The binder covered one face and the exposed edge of a β-sheet, together with the neighboring loops, on the GTP-binding protein TrmE N-terminal domain-containing protein from a Verrucomicrobiota bacterium. This surface offered backbone groups for strand pairing and a mixture of nonpolar and polar side chains.

Target sequence: MPFRLEAGVNRSIVPGETIAAISTAAGEAAIALVRISGEDAIAVADKIFRGKQRASDLQSHTQHLGEIIEDGVTIDQAMLAVHRAPTSYTGEDLVEISCHGGTLVTTKVLETCLRAGARAARPGEFTERAYLNGAAHRDHRACRSVDGFSRGRNFAG

Starting sequence of the 92-residue minibinder: SDDFEMPSEPEDEKDLEEALKQFMKYVKDEKGLKKALAKLAKDLKGPEFLKALEEAMKAAKKSGSSEYFLMMAGFVRNARRYRERKAAKAAQ

In silico complex, binder last:
Amino acid sequence: MPFRLEAGVNRSIVPGETIAAISTAAGEAAIALVRISGEDAIAVADKIFRGKQRASDLQSHTQHLGEIIEDGVTIDQAMLAVHRAPTSYTGEDLVEISCHGGTLVTTKVLETCLRAGARAARPGEFTERAYLNGAAHRDHRACRSVDGFSRGRNFAG
Amino acid sequence: SDDFEMPSEPEDEKDLEEALKQFMKYVKDEKGLKKALAKLAKDLKGPEFLKALEEAMKAAKKSGSSEYFLMMAGFVRNARRYRERKAAKAAQ
Repeated sequence: MPFRLEAGVNRSIVPGETIAAISTAAGEAAIALVRISGEDAIAVADKIFRGKQRASDLQSHTQHLGEIIEDGVTIDQAMLAVHRAPTSYTGEDLVEISCHGGTLVTTKVLETCLRAGARAARPGEFTERAYLNGAAHRDHRACRSVDGFSRGRNFAG
Repeated sequence: SDDFEMPSEPEDEKDLEEALKQFMKYVKDEKGLKKALAKLAKDLKGPEFLKALEEAMKAAKKSGSSEYFLMMAGFVRNARRYRERKAAKAAQ
């Protein structure tokens, strides 16, 4: 194998597996947020979202009413937002599903995302991707000299 | 069914106003909710905005419609985030 000395960490940020997780439920309304992030986030949404338009046809930064469907059965009605890379929380393609905040429904929506191709996110993984993509994207010329920070610390639980 | 969309990250009050117009067009046969949405549009910049948000949310819950509930909850979330961003900017 040819040897190559990569500058700094040499751990390039590769868009990872498509991950999903239940986020914090929104304020006074008893709704829950399920997020999907990664290379196939929009493709997963296309498999499970039924609206007037397909998830892949939606404009970035818009929110749309529709249904979450699995095997022809409506799991819940939902609002779905698409945020295309790089202008998203994680810097990747990101889908947000707002659904009813009941534990059973929210869990079913997450499980539907997982069966459609997402992996369950590890604790803090959305924040970790946001940090790594933001640092690499925003400061790539400057950050090559400050690699030590990202190696030595873990602030998220 | 009819399509419904709104900005997920409104940039100004015009975005909020447009979302309310789309919401009011989408709502059928729910006079209480329509009245609450119209009042919310009137009070968008006013001192009664938060109260109008609460009344609209109550009206959406009272409608018994899952769609109207989710749509209203989405609007409330976007409006609160917008006002927070605006307040943070004004404090600079």

In the starting model, a short binder strand paired with the sheet edge, binder F4 and M6 making backbone hydrogen bonds with target L65 and Q63. The binder's fourth helix lay across the sheet, where its L70 rested against target Q77, C99 and H100, and its R77 formed a salt bridge with target E96. All structures and binding effects here were computed, and only experiments could confirm them. Each variant was made from the running best and compared with it.

## Variant 1: R80M

Predicted binding was sharply reduced by R80M in the fourth helix. Binder R80 had made no lasting contact with the target, yet with methionine there the binder could no longer be placed reliably. The position may have needed a polar side chain, but the contacts offered no explanation. The starting design remained the running best.

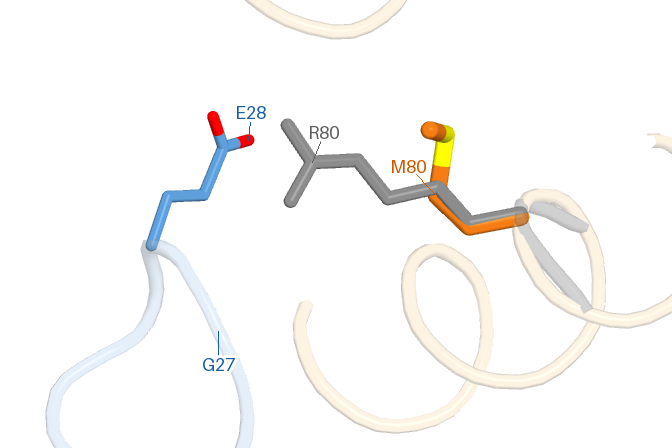
R80M near target G27 and E28, with the variant laid onto the earlier pose, the old side chain in gray, the new one in orange and target residues in blue. The close-ups each come from a single predicted structure, whose polar contacts are dashed; only those that persist from model to model count as bonds in the text.

## Variant 2: R77V and R80E

Together, R77V and R80E improved predicted binding and were carried forward. Binder R77 had lain against target L33 and paired with E96, whereas the small, nonpolar valine only grazed target I31 and S98. Binder position 80 still had no stable partner. The binder shifted, losing the hydrogen bond from its N78 to target Q63, while its E5, P7 and S8 gained contacts with target T62 and Q63. A better fit along the sheet edge may have outweighed the lost salt bridge, although neither mutation could be credited alone.

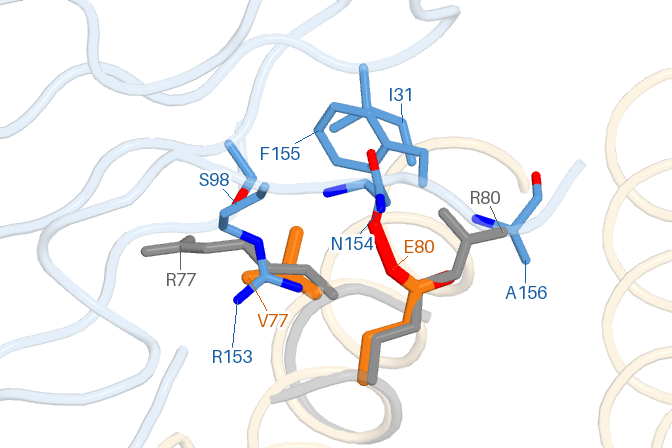
R77V and R80E with target I31, S98 and R153 through A156, the old binder laid onto the new pose.

## Variant 3: A73V

The calculation strongly disfavored A73V, and it was discarded. Alanine and valine both touched target I31 from the fourth helix, but the binder moved. Its P7 and E9 lost hydrogen bonds to target Q63 and H61, and its M57 left target I31. Valine branches close to the backbone, and bulk there may have kept the helix from seating as before.

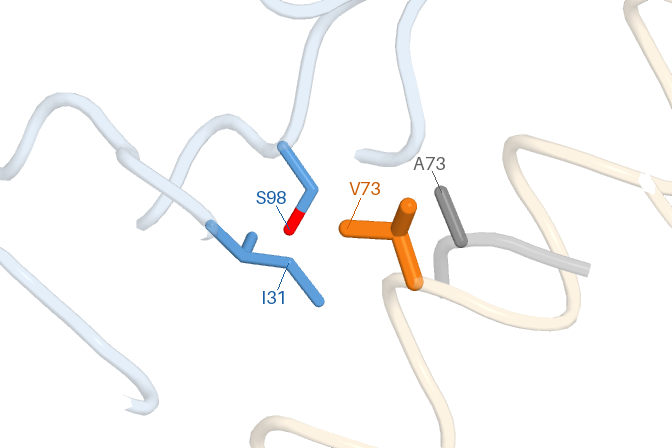
A73V beside target I31 and S98.

## Variant 4: A73K

At the same position, A73K was predicted to be advantageous and joined the running best. Lysine kept the contact with target I31 and added a hydrogen bond to the backbone of target C99. Its flexible, unbranched chain probably let it lie along a nonpolar surface while delivering an amino group to a carbonyl oxygen. Binder L70 and V77 gained packing against target L65 and A25, respectively, although some contacts were lost, including the hydrogen bond between binder S66 and target H100.

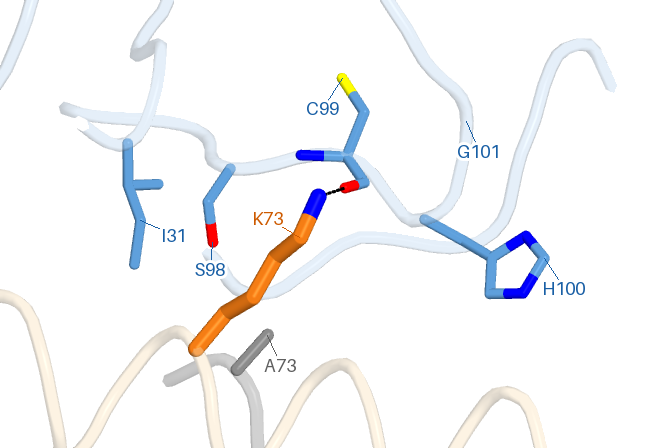
A73K among target I31, S98, C99, H100 and G101.

## Variant 5: L50Y

L50Y, in the third helix, left predicted binding essentially unchanged and was not retained. Leucine had only brushed target E28, whereas the larger tyrosine rested against it, and binder E80 gained contact with target A29. Additional packing on this loop brought no evident benefit.

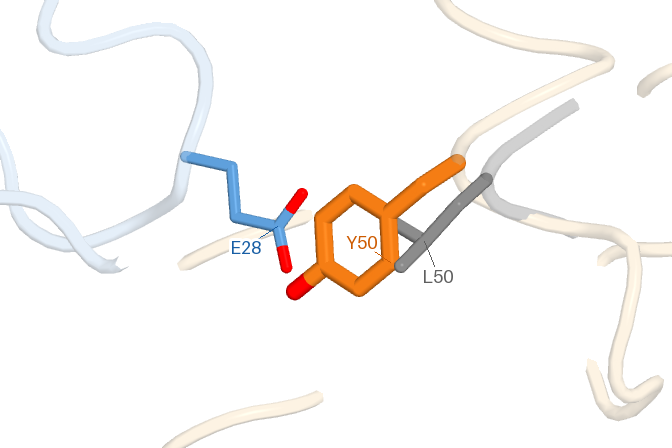
L50Y next to target E28.

## Variant 6: R81T and E84I

The combination of R81T and E84I, late in the fourth helix, was predicted to be severely damaging and was dropped. In the running best, binder R81 supplied the salt bridge to target E96; the short, neutral threonine merely skimmed target A26. Binder I84 still touched target A26 but lacked the glutamate's hydrogen bond to the backbone of target G27. Either lost polar interaction could have contributed.

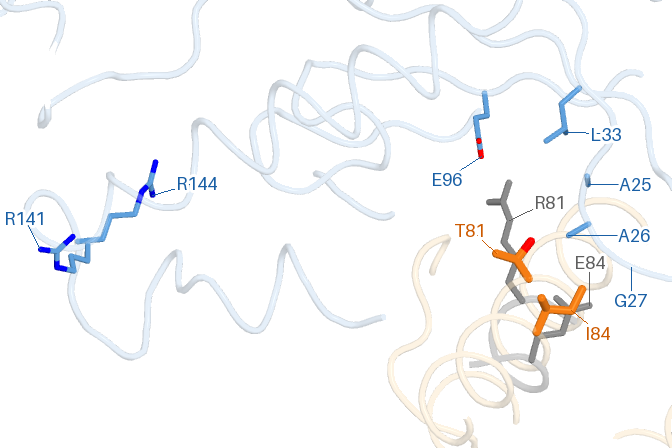
R81T and E84I with nearby target residues, including A26, G27, L33 and E96.

## Variant 7: R81E

Predicted binding was reduced by the charge reversal R81E, so arginine stayed. The new glutamate formed a salt bridge with target R35 but also lay close to target E96, the arginine's former partner. Replacing attraction with repulsion probably cost more than the new pairing returned.

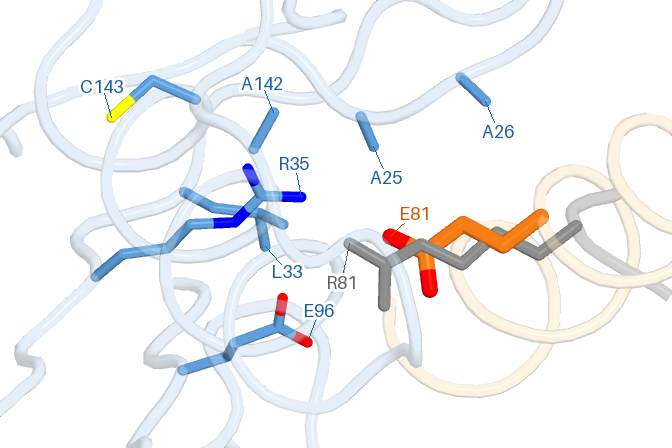
R81E with surrounding target residues, including L33, R35 and E96.

## Variant 8: E54A and R81E

Combining E54A with R81E was expected to hurt binding greatly, and neither was kept. Binder E81 again paired with target R35 while lying near the like charge of E96. Position 54, in the binder's third helix, had no persistent target contact with either side chain. The binder shifted, and its S8 lost a hydrogen bond to target H83. E54A appeared to deepen the penalty seen with R81E alone, perhaps indirectly.

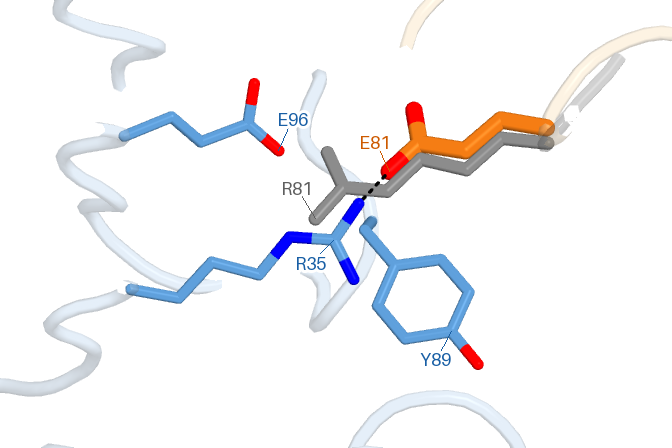
R81E near target R35, Y89 and E96, with the old binder superimposed on the new pose.

## Variant 9: S8A

S8A, in the loop after the binder strand, was predicted to be tolerated, with no clear gain, and serine was kept. Alanine gave up the hydroxyl's hydrogen bonds to target H83 and the backbone of H61 and T62. It preserved the main-chain bond to target H61 and the packing along H61 through Q63, suggesting that backbone placement mattered more here than the hydroxyl.

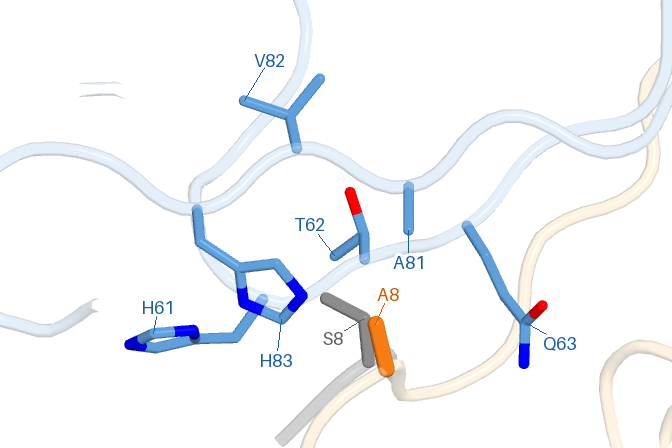
S8A beside target H61 through Q63 and A81 through H83.

## Variant 10: D3Q and V77Y

With D3Q and V77Y, predicted binding was greatly reduced, and both were rejected. Binder position 3, in the N-terminal loop, touched target K52 before and after. Binder V77 had nestled among target A25, I31 and L33; tyrosine lost I31 but formed hydrogen bonds with target R35 and E96. Meanwhile, binder E5, P7 and G74 lost contacts with target T62 or Q63. The large ring may have disturbed the fit at the sheet edge, though its effect was not separated from that of D3Q.

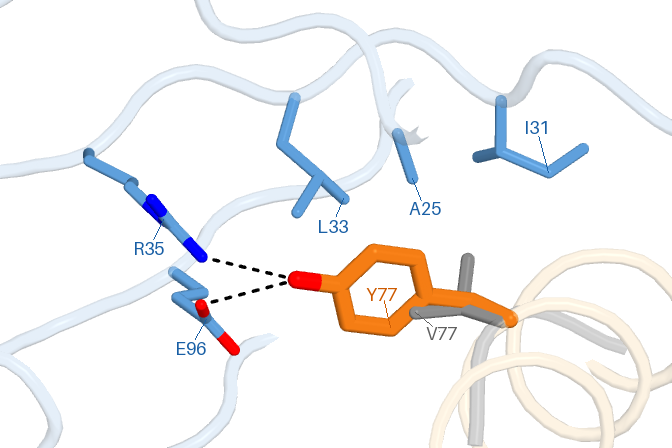
V77Y among target A25, I31, L33, R35 and E96.

## Variant 11: L70G and E84Q

L70G with E84Q was disfavored by the calculation and set aside. Binder L70 had filled a patch formed by target L65, Q77, A78, C99 and H100, where glycine made only glancing contact. Binder Q84 lost the glutamate's hold on target A26 and G27. Glycine removes nonpolar surface and tends to destabilize helices, a plausible cause, but E84Q could have shared responsibility.

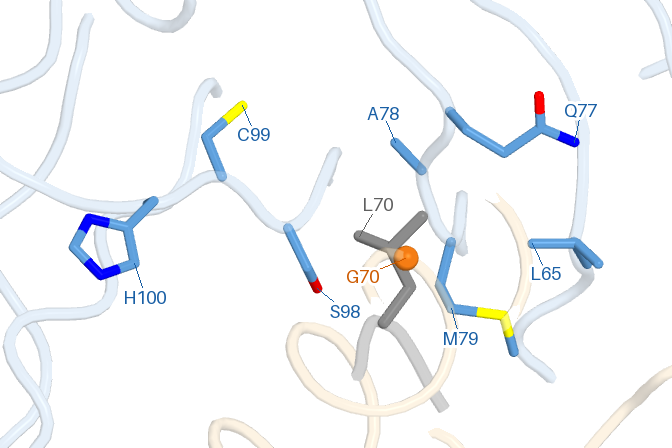
L70G facing target L65, Q77 through M79 and S98 through H100.

## Variant 12: E9D and L70I

Predicted binding was about the same with E9D and L70I, so the running best stood. In the binder loop, D9 kept contact with target H61 and added H83. Binder I70 still lay against target A78, C99 and H100, exchanging L65 and Q77 for M79 and S98. Hydrogen bonds elsewhere were both gained and lost. The patch appeared to accept another nonpolar side chain of similar size.

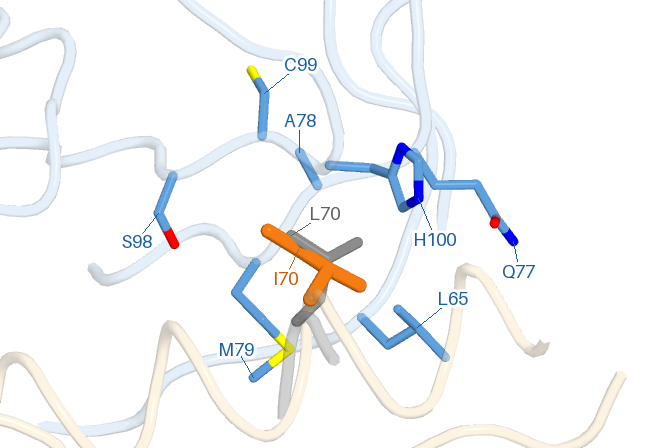
L70I with target L65, Q77 through M79 and S98 through H100.

## Variant 13: M6F and R85T

The pair M6F and R85T was expected to hurt binding and was not adopted. In the binder strand, phenylalanine kept methionine's backbone hydrogen bond and packing with target Q63. Position 85, in the fourth helix, had no regular target partner in either form. Binder S8 lost packing with target T62, and binder E9 gained it with H83, but these small changes did not explain the result.

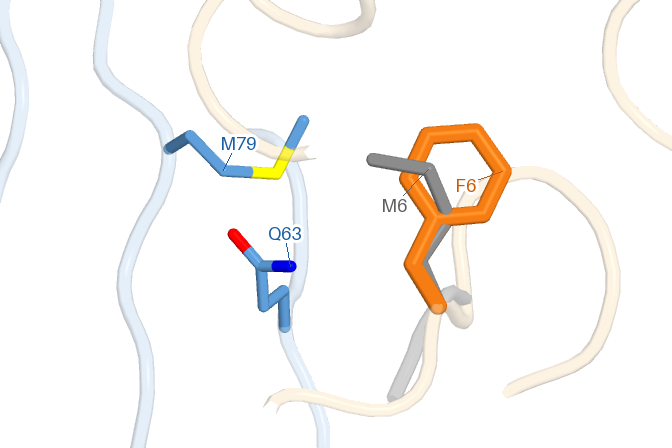
M6F near target Q63 and M79.

## Variant 14: Q92S

The calculation was indifferent to Q92S, and glutamine remained. Neither side chain engaged the target consistently from the binder's C-terminus, which fitted the neutral result.

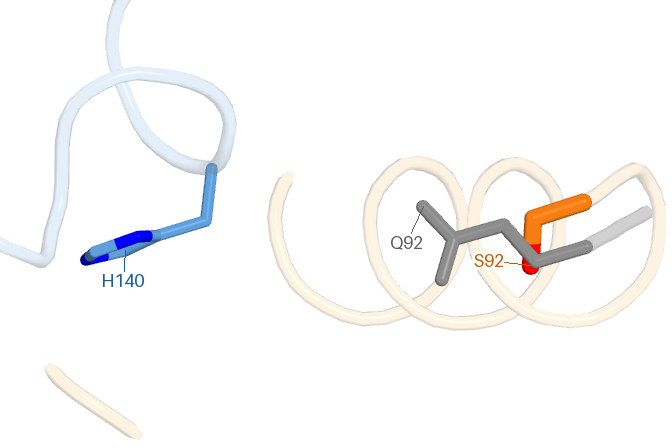
Q92S with target H140.

## Variant 15: S66K

S66K, near the start of the fourth helix, was expected neither to help nor to hurt and was not kept. Serine had formed a hydrogen bond with target Q77 and touched H100, whereas lysine lay against both. Packing by the longer chain may have compensated for the lost bond.

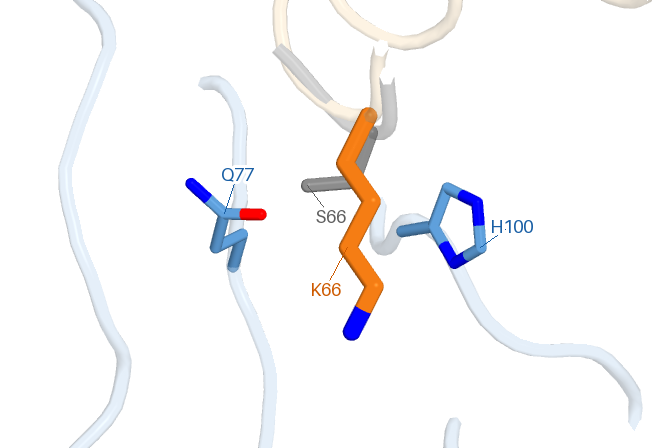
S66K beside target Q77 and H100.

## Variant 16: P7K and E67K

P7K and E67K were together favored by the calculation and entered the running best. In the binder strand, K7 lost proline's backbone hydrogen bond to target Q63 and only grazed H61. In the fourth helix, K67 kept contact with target L65 and added Q77. Binder F4 regained its backbone pairing with target L65, and binder N78 its hydrogen bond to Q63, while contacts with target T62 were lost. The benefit may have come from this rearrangement along the sheet edge, but could not be assigned to either lysine.

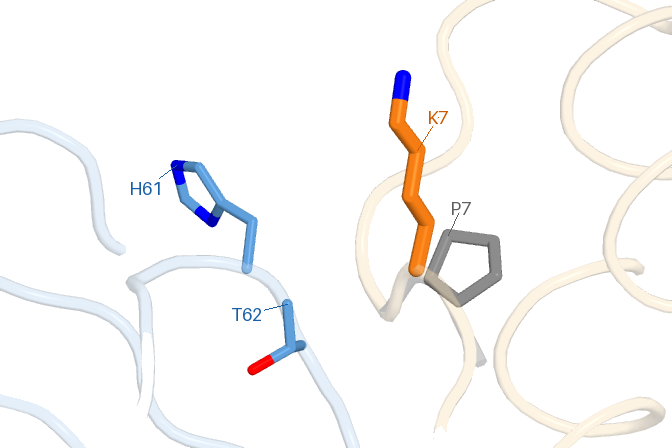
P7K near target H61 and T62.

## Variant 17: Y26K and E84S

Y26K and E84S made little difference to predicted binding and were not carried forward. Binder Y26, in the first helix, had lightly touched target L65, and binder E84 by now only skimmed target A26 and G27. Neither replacement maintained these marginal contacts, which were apparently dispensable in this design.

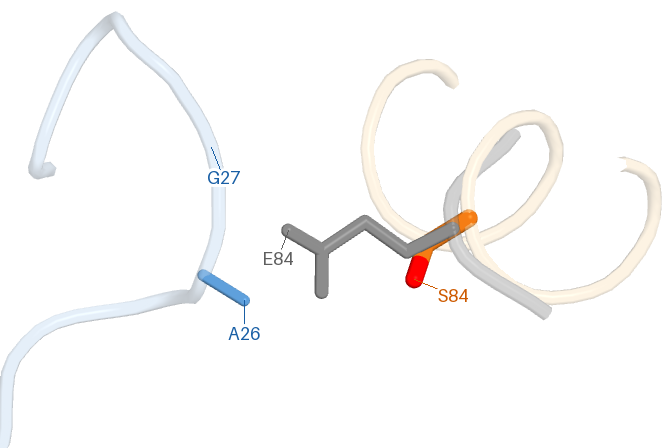
E84S near target A26 and G27.

## Variant 18: L37I and L44V

The conservative mutations L37I and L44V were predicted to be tolerated without clear advantage, and both leucines stayed. These positions, in the binder's second helix and the following loop, had no sustained target contact before or after. Binder S1 gained contact with target G51, and binder E54 no longer lay near the like charge of target E28, with no apparent net effect.

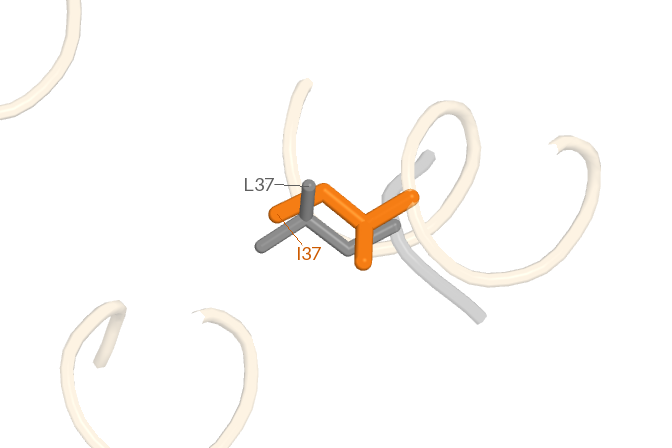
L37I, with no target residue close enough to be drawn.

## The final design and its interface

The best design overall was variant 16, which carried P7K, E67K, A73K, V77 in place of R77, and R80E. Its predicted binding was greatly improved over the start, and its interface was modelled with confidence.

Final sequence: SDDFEMKSEPEDEKDLEEALKQFMKYVKDEKGLKKALAKLAKDLKGPEFLKALEEAMKAAKKSGSSKYFLMMKGFVVNAERYRERKAAKAAQ

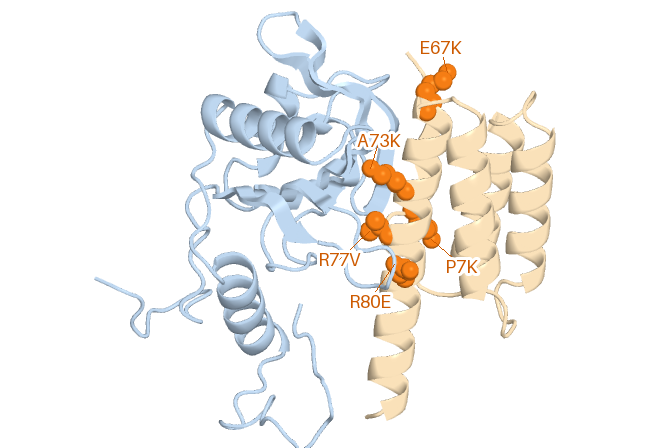
The final complex, with the target in pale blue, the binder in pale orange and side chains that differ from the start as orange spheres.

The predictions favored a binder that paired a strand with the target's sheet edge and laid a helix across its face. Binder F4, M6 and S8 held target L65, Q63 and H61 through backbone hydrogen bonds, and either serine or alanine served at position 8. Lysines at binder positions 7 and 67 were favored as a pair.

Along the binder helix, the preferred residues were leucine or isoleucine at 70, against the patch around target A78 and C99; lysine at 73, lying along target I31 to reach the C99 backbone; compact valine at 77, among target A25, I31 and L33; and arginine at 81, opposite target E96. Binder E80, which arrived with V77, ended up hydrogen-bonded to the backbone of target E28 and A29.

The predictions argued against valine at binder position 73, methionine at 80 and a negative charge at 81. Glycine at 70, threonine at 81 and aromatic rings at 6 or 77 also looked best avoided, although each was tested only alongside another mutation.